The target is a PAS domain-containing protein, and the sequence shown may be just one domain of it. The binding site combines a patch of strands with the loops around it, offering both nonpolar surface and charged side chains.

Target sequence: MALEWISAVNDTAYISLDKQGRVYVNSAARSLIGLPTNAPFQLTIGYDAAESCLVVAKPEKVKTDAQPFKFDKRAYSKAARRVLEGAGLEDRELPLRFFLIGDGEASKQPHLAYPKGTYAFSLS

The starting design is a 79-residue minibinder: GFLIGWFQDPRDFLRFLEARVRRVRERGGLSRRQAREFEREAERLLRRFRREASGAERAMVEEVVRQARRRLRELREAV

This is the structural model for those sequences.
């Protein structure tokens, strides 16, 4: 007899920008990316204007001159306006929520083909 | 931005560029201003690949550059 478990938890991974100007990476996204729970971490954040998506990676997974964003142990960074500015979204009202594209790494989405170790989150 | 500078492997970048050309042809979504910015970023990356290529990589990198420039022309035309 095979036992299959049904999860009571919605596994929707997202990154949000709240009205207090904070970026939040939810627990599903942290688990998928391999970020710690209850400890600070850093994350490289970029934006693809053509696909209207945030793309993130652990700093060691990509090569860029951009400084990574520092998140506290509750997975917040006081950087939402910096992210909006970099994305060209200064006119957008907060809050915003970006949902994971696909179910894993963005490199596995043929229409995106982003580098290994990246995860893409769509605004809608 | 378009994440172009995040690529380290020339062949991965070429695959990304091919995917982007197909996407724009199918669905649009790139203004002429954005296409110019995209091309500038792509050329910076291609110059970096050429600068950093070892002797053994040189032929492969030059082919990638040639193919990438063809795809960039296609992208401009699709916009």

The binder's N-terminal loop lies across target strand residues T44 to G46 and V55, while its first helix runs past the target loop around H111 and Y114 and reaches the acidic D48 and E51. Every structure and binding verdict here comes from computation, not experiment. Swaps always refer to the binder, and each trial starts from the template, the best design so far.

## Trial 1: position 19

What does A19K do in the first helix? It underperforms the template in silico. Alanine only grazes target P110, H111 and A113, whereas lysine hydrogen-bonds to the P110 backbone, and binder W6 loses contact with target V56. One new hydrogen bond may not repay the cost of confining a long, charged side chain here.

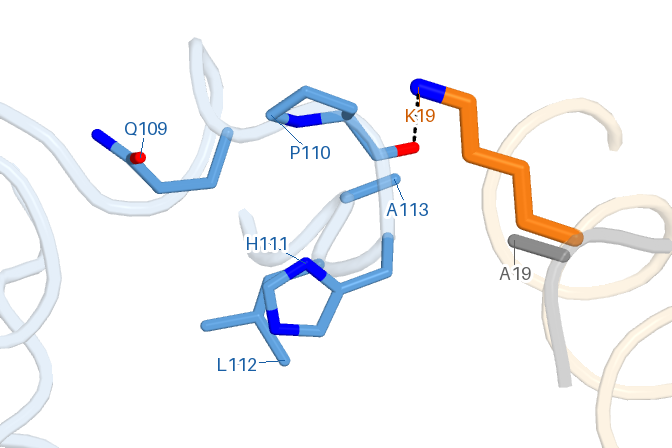
A19K beside target P110, H111 and A113, with the old side chain gray, the new one orange and target residues blue. Here and below, any dashes link polar atoms that lie close in one sampled model; the description keeps to bonds found in a majority of the models.

## Trial 2: position 15

How does R15V, a helical turn earlier, compare? The modelled interface is about as good as before, and the template keeps R15. Arginine and valine both merely brush target A113, so there is probably little to gain or lose.

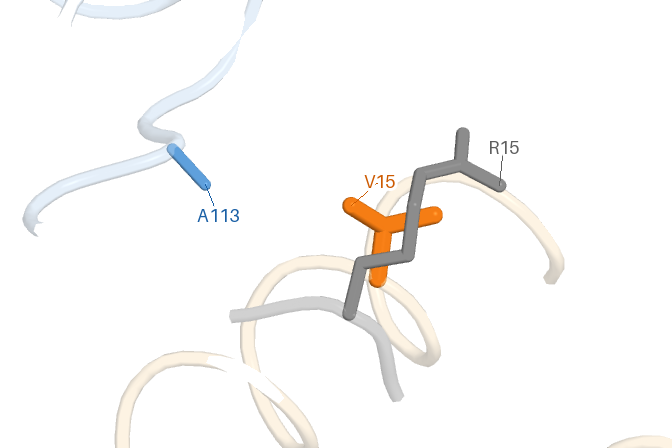
R15V next to target A113.

## Trial 3: positions 2, 5, 8 and 19

What follows from F2W+G5W+Q8W+A19Q? The variant underperforms in silico and is dropped. In the template, F2 rests on target A50 and Q8 on target K63, while G5 and A19 make only glancing contact. Three added tryptophans might crowd the binder's loop, but the variant cannot be placed reliably, and no single swap can be blamed.

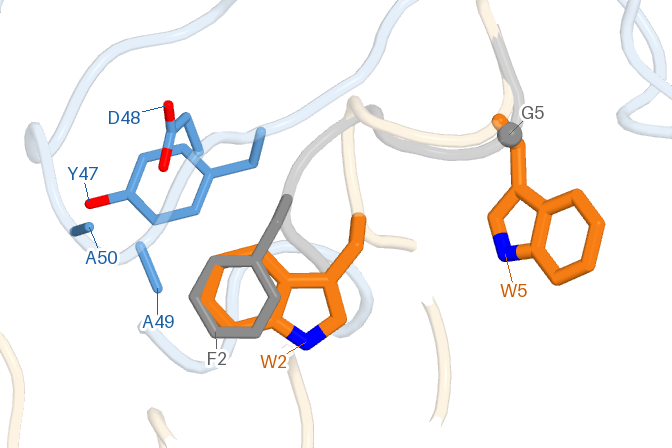
F2W+G5W near target Y47, D48, A49 and A50, with the variant laid onto the template's pose.

## Trial 4: position 23

Suppose R23E reverses a charge on the first helix: what happens? The modelled interface deteriorates sharply. Arginine lies against target H111 and E51, forming a salt bridge with the latter; with glutamate, no dependable binding arrangement emerges. Repulsion from E51 is a plausible cause.

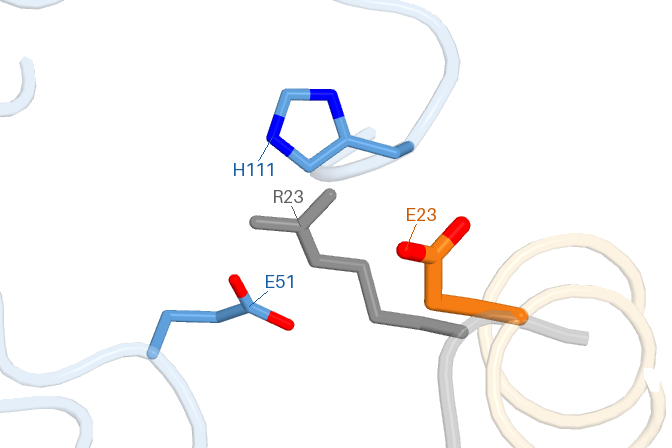
R23E with target E51 and H111.

## Trial 5: position 23 again

And the uncharged swap R23T? It holds level in silico, so R23 stays. Threonine hardly reaches target E51 and H111, and the salt bridge is gone. Taken with trial 4, this suggests that avoiding a negative charge here matters more than supplying a positive one.

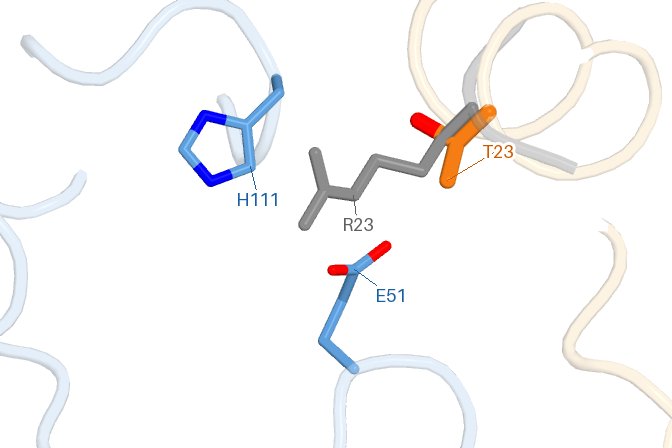
R23T with target E51 and H111.

## Trial 6: positions 6, 8, 20 and 23

How does W6F+Q8D+R20Y+R23K fare? It underperforms badly in silico, and its placement is uncertain. The swaps shrink the ring covering the target's strands, put an acid near target K63, remove the arginine paired with target D48 and E51, and shorten another cation. Lost packing and charge pairing could both contribute, but their effects cannot be separated.

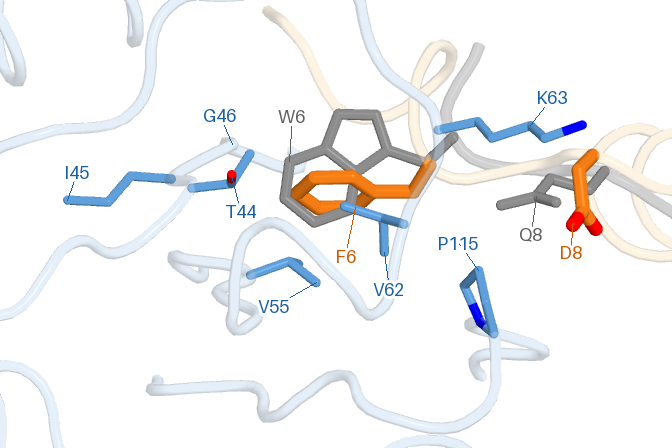
W6F+Q8D among target T44, V55, V62 and K63.

## Trial 7: positions 3, 7, 8 and 20

What about L3V+F7V+Q8D+R20K? The modelled interface deteriorates greatly, with no trustworthy pose to inspect. In the template, L3 contacts target G46, V55 and Y114, and F7 covers target Y114 and P115. Valines may be too short for these surfaces, though the new acid near target K63 or the altered partner for target D48 could also be responsible.

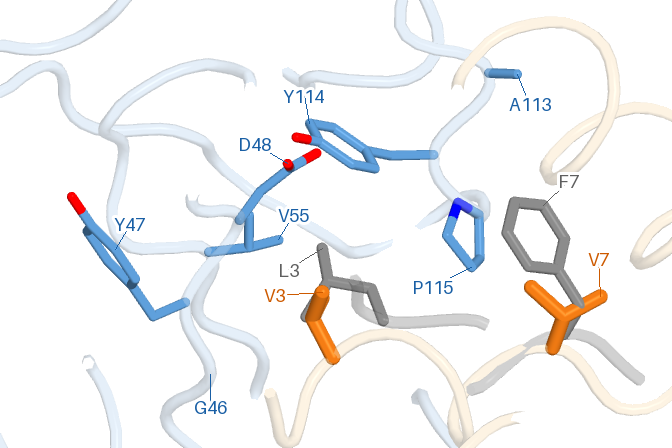
L3V+F7V near target G46, V55, Y114 and P115.

## Trial 8: position 19 again

What is the effect of A19V? It outperforms the starting design in silico and becomes the template. Valine settles against target H111 and A113, which alanine scarcely reaches. Binder Q8 also gains a hydrogen bond to the target K63 backbone, while F16 loses target A113. A compact nonpolar branch seems to fill this space better than alanine or lysine.

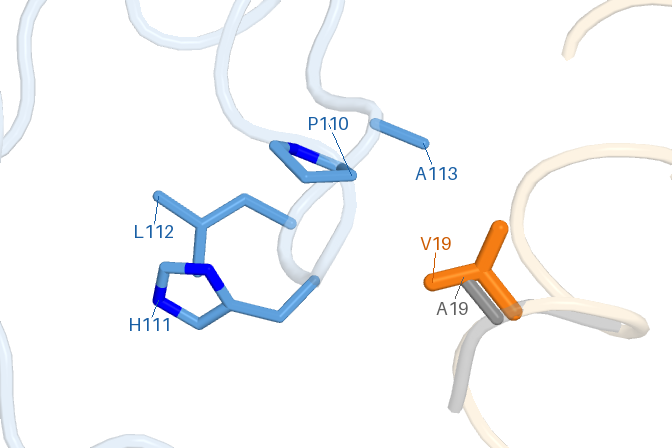
A19V beside target P110, H111, L112 and A113.

## Trial 9: position 6

How does the design respond to W6M in the N-terminal loop? It underperforms by a wide margin in silico. Tryptophan spans a broad target patch including T44, I45, G46, V55, V62 and T118; methionine instead lies on target Y114 and P115. The loop rearranges, with F2 replacing L3 against target V55 and G1 losing its backbone hydrogen bond to target A49. In this template, the flexible side chain apparently fails to hold the loop in place.

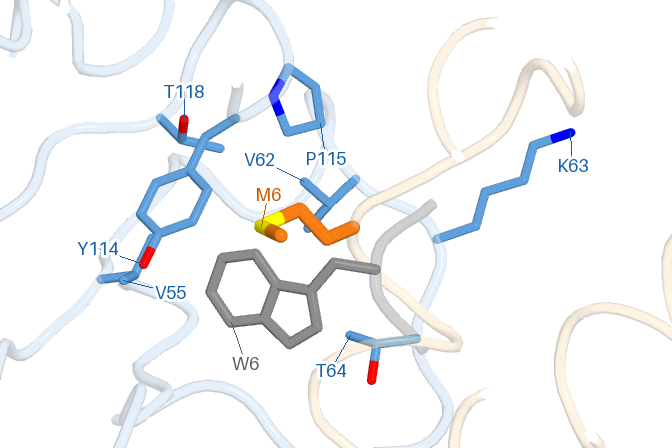
W6M among target V55, V62, Y114 and P115.

## Trial 10: position 20

What comes of R20Q in the first helix? The modelled interface deteriorates severely. Arginine forms a salt bridge with target D48 and leans on A50, whereas glutamine just skims target L112. Hydrogen bonds from binder G1 and Q8 vanish too. A new salt bridge between binder D12 and target K116 does not compensate, which suggests that the D48 pairing helps position the binder.

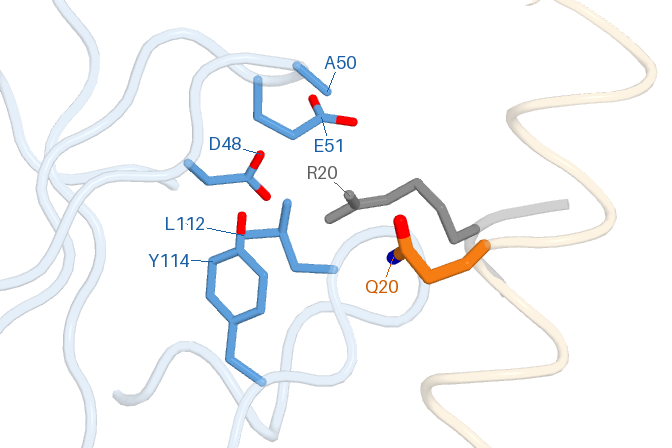
R20Q near target D48, A50 and L112.

## Trial 11: position 7

What does a larger ring, F7W, do in the loop? In silico, it underperforms the template. Tryptophan keeps phenylalanine's contacts with target Y114 and P115 and adds A113, so the contacts do not explain the decline. F7 stays.

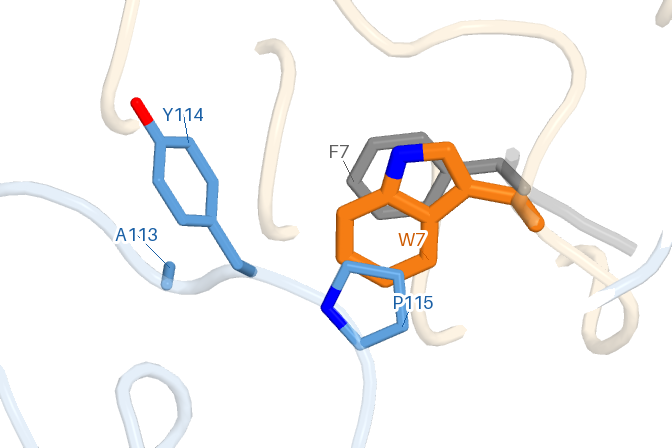
F7W against target A113, Y114 and P115.

## Trial 12: position 3

How does L3F, in the same loop, turn out? The modelled interface improves, and F3 joins V19 in the template. Phenylalanine retains target D48, V55 and Y114 and trades G46 for P115, while binder W6 gains target A57 and P115. Aromatic packing near the tyrosine and proline may outweigh the hydrogen bonds lost from binder G1 and Q8.

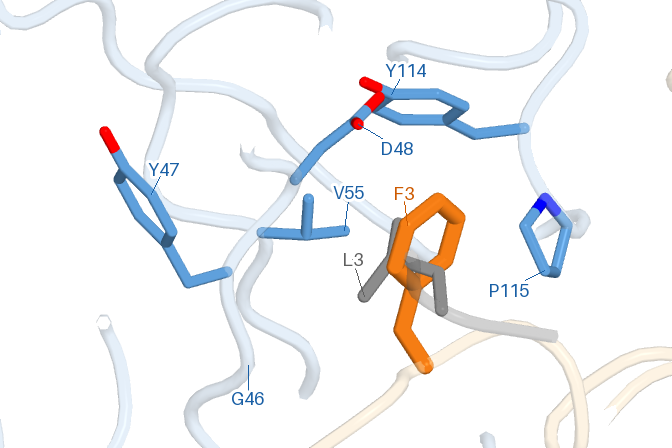
L3F among target D48, V55, Y114 and P115.

## Trial 13: position 6 again

With F3 present, what does W6L do? It underperforms heavily in silico. Of the broad target patch beneath tryptophan, leucine keeps only V62. Binder F3 also loses target P115, and F7 loses target Y114. Being nonpolar is apparently insufficient without reaching across the patch.

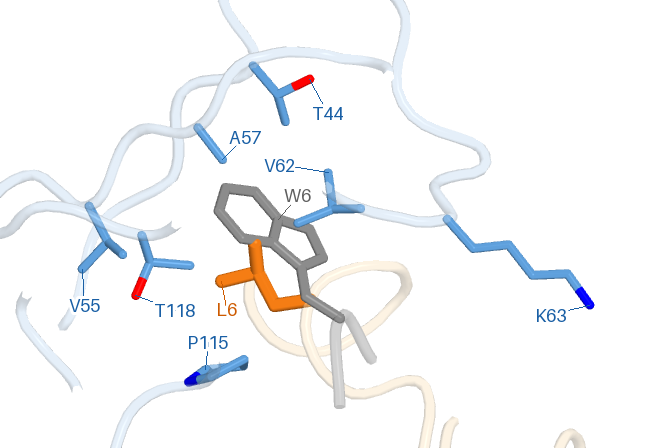
W6L near target T44, V55, V62 and P115.

## Trial 14: serine at position 6

What of the small, polar swap W6S? The modelled interface deteriorates steeply. Serine touches target V62 and P115 and hydrogen-bonds to the K63 backbone, but gives up the strand contacts. That bond and a new salt bridge from binder R27 to target E51 seem poor substitutes for buried surface.

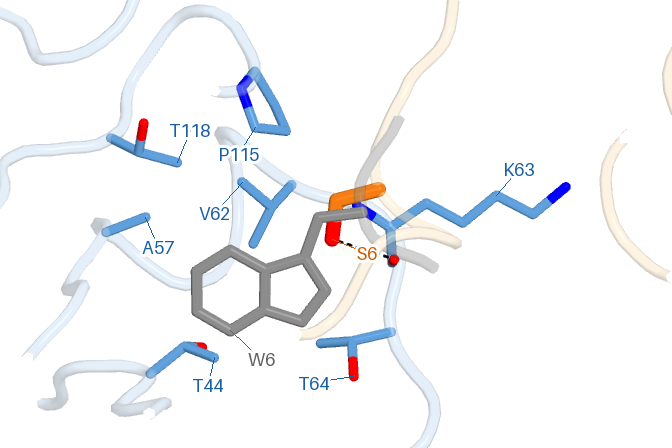
W6S near target V62, K63 and P115.

## Trial 15: positions 1, 6, 30 and 34

What results from G1Q+W6M+L30M+Q34L? The combination outperforms the template in silico, and all four swaps carry forward. This time M6 covers much of tryptophan's patch, including target T44, I45, V55, V62 and T118. On the second helix, L34 presses against target A49 and A50, where glutamine only brushed A49. Q1 remains peripheral, and M30 eases away from target A50. Binder Q8 regains its hydrogen bond to target K63.

The contrast with trial 9 suggests that methionine's fit depends on its surroundings, perhaps F3 or the accompanying swaps. None of the four can be credited individually.

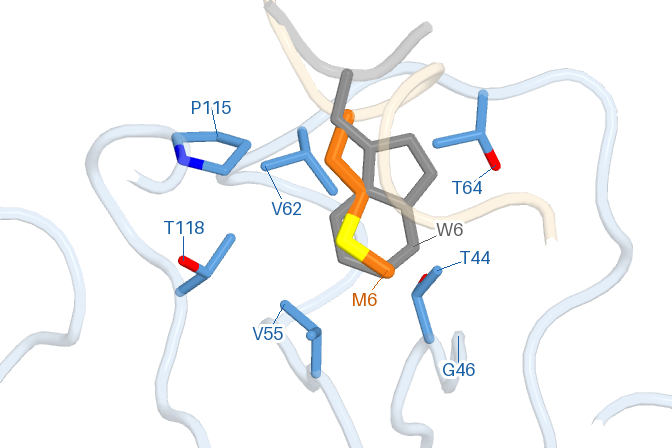
W6M among target T44, V55, V62, P115 and T118.

## Trial 16: positions 2, 8, 19 and 29

How does F2W+Q8N+V19G+G29I compare? The modelled interface deteriorates, and the template stands. I29 gains packing against target A50 and W2 stays marginal, but the shorter N8 loses target V62 and the K63 hydrogen bond. G19 gives up target H111 and A113, and binder R23 loses packing on target E51 and H111. Glycine may also loosen the helix, though this trial isolates no cause.

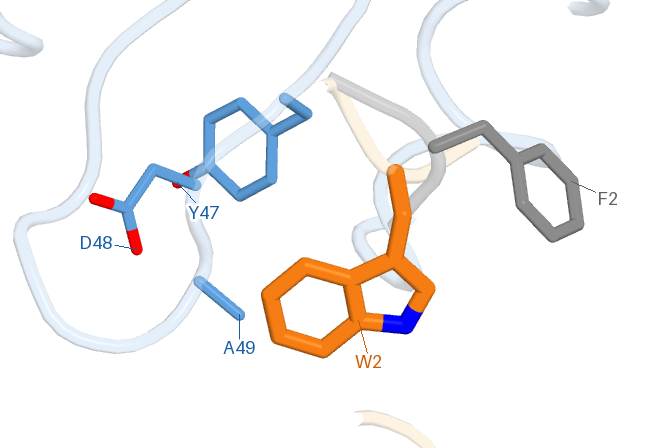
F2W beside target Y47, D48 and A49.

## What the target asks of a binder

The best design carries G1Q+L3F+W6M+A19V+L30M+Q34L. It far outperforms the start in silico, and its interface is confidently predicted.

Final sequence: QFFIGMFQDPRDFLRFLEVRVRRVRERGGMSRRLAREFEREAERLLRRFRREASGAERAMVEEVVRQARRRLRELREAV

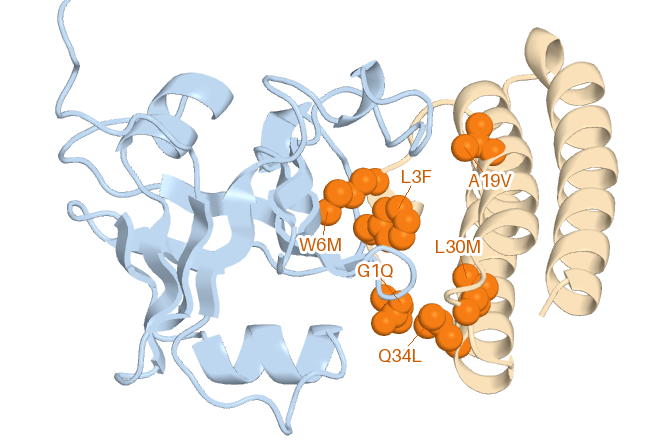
The final complex, with the target pale blue, the binder pale orange and side chains that differ from the start as orange spheres.

The predictions favor a nonpolar binder loop spread over the target's strands and the Y114 and P115 surface. Phenylalanine is preferred to leucine at position 3 and to tryptophan at position 7. Position 6 needs to reach across target T44, V55 and V62, as tryptophan does and methionine does only in a suitable context; leucine and serine fall short. Beside it, Q8 hydrogen-bonds to the target K63 backbone.

On the first helix, the predictions favor a compact nonpolar V19 against target H111 and A113, and R20 paired with target D48. Binder F16 on target Y114 and L34 on target A49 and A50 extend the modelled packing, though neither is tested alone. Position 15 tolerates valine and position 23 threonine. For predicted binding, avoid lysine at binder position 19, glutamine in place of R20, and a negative charge at 23 facing target E51.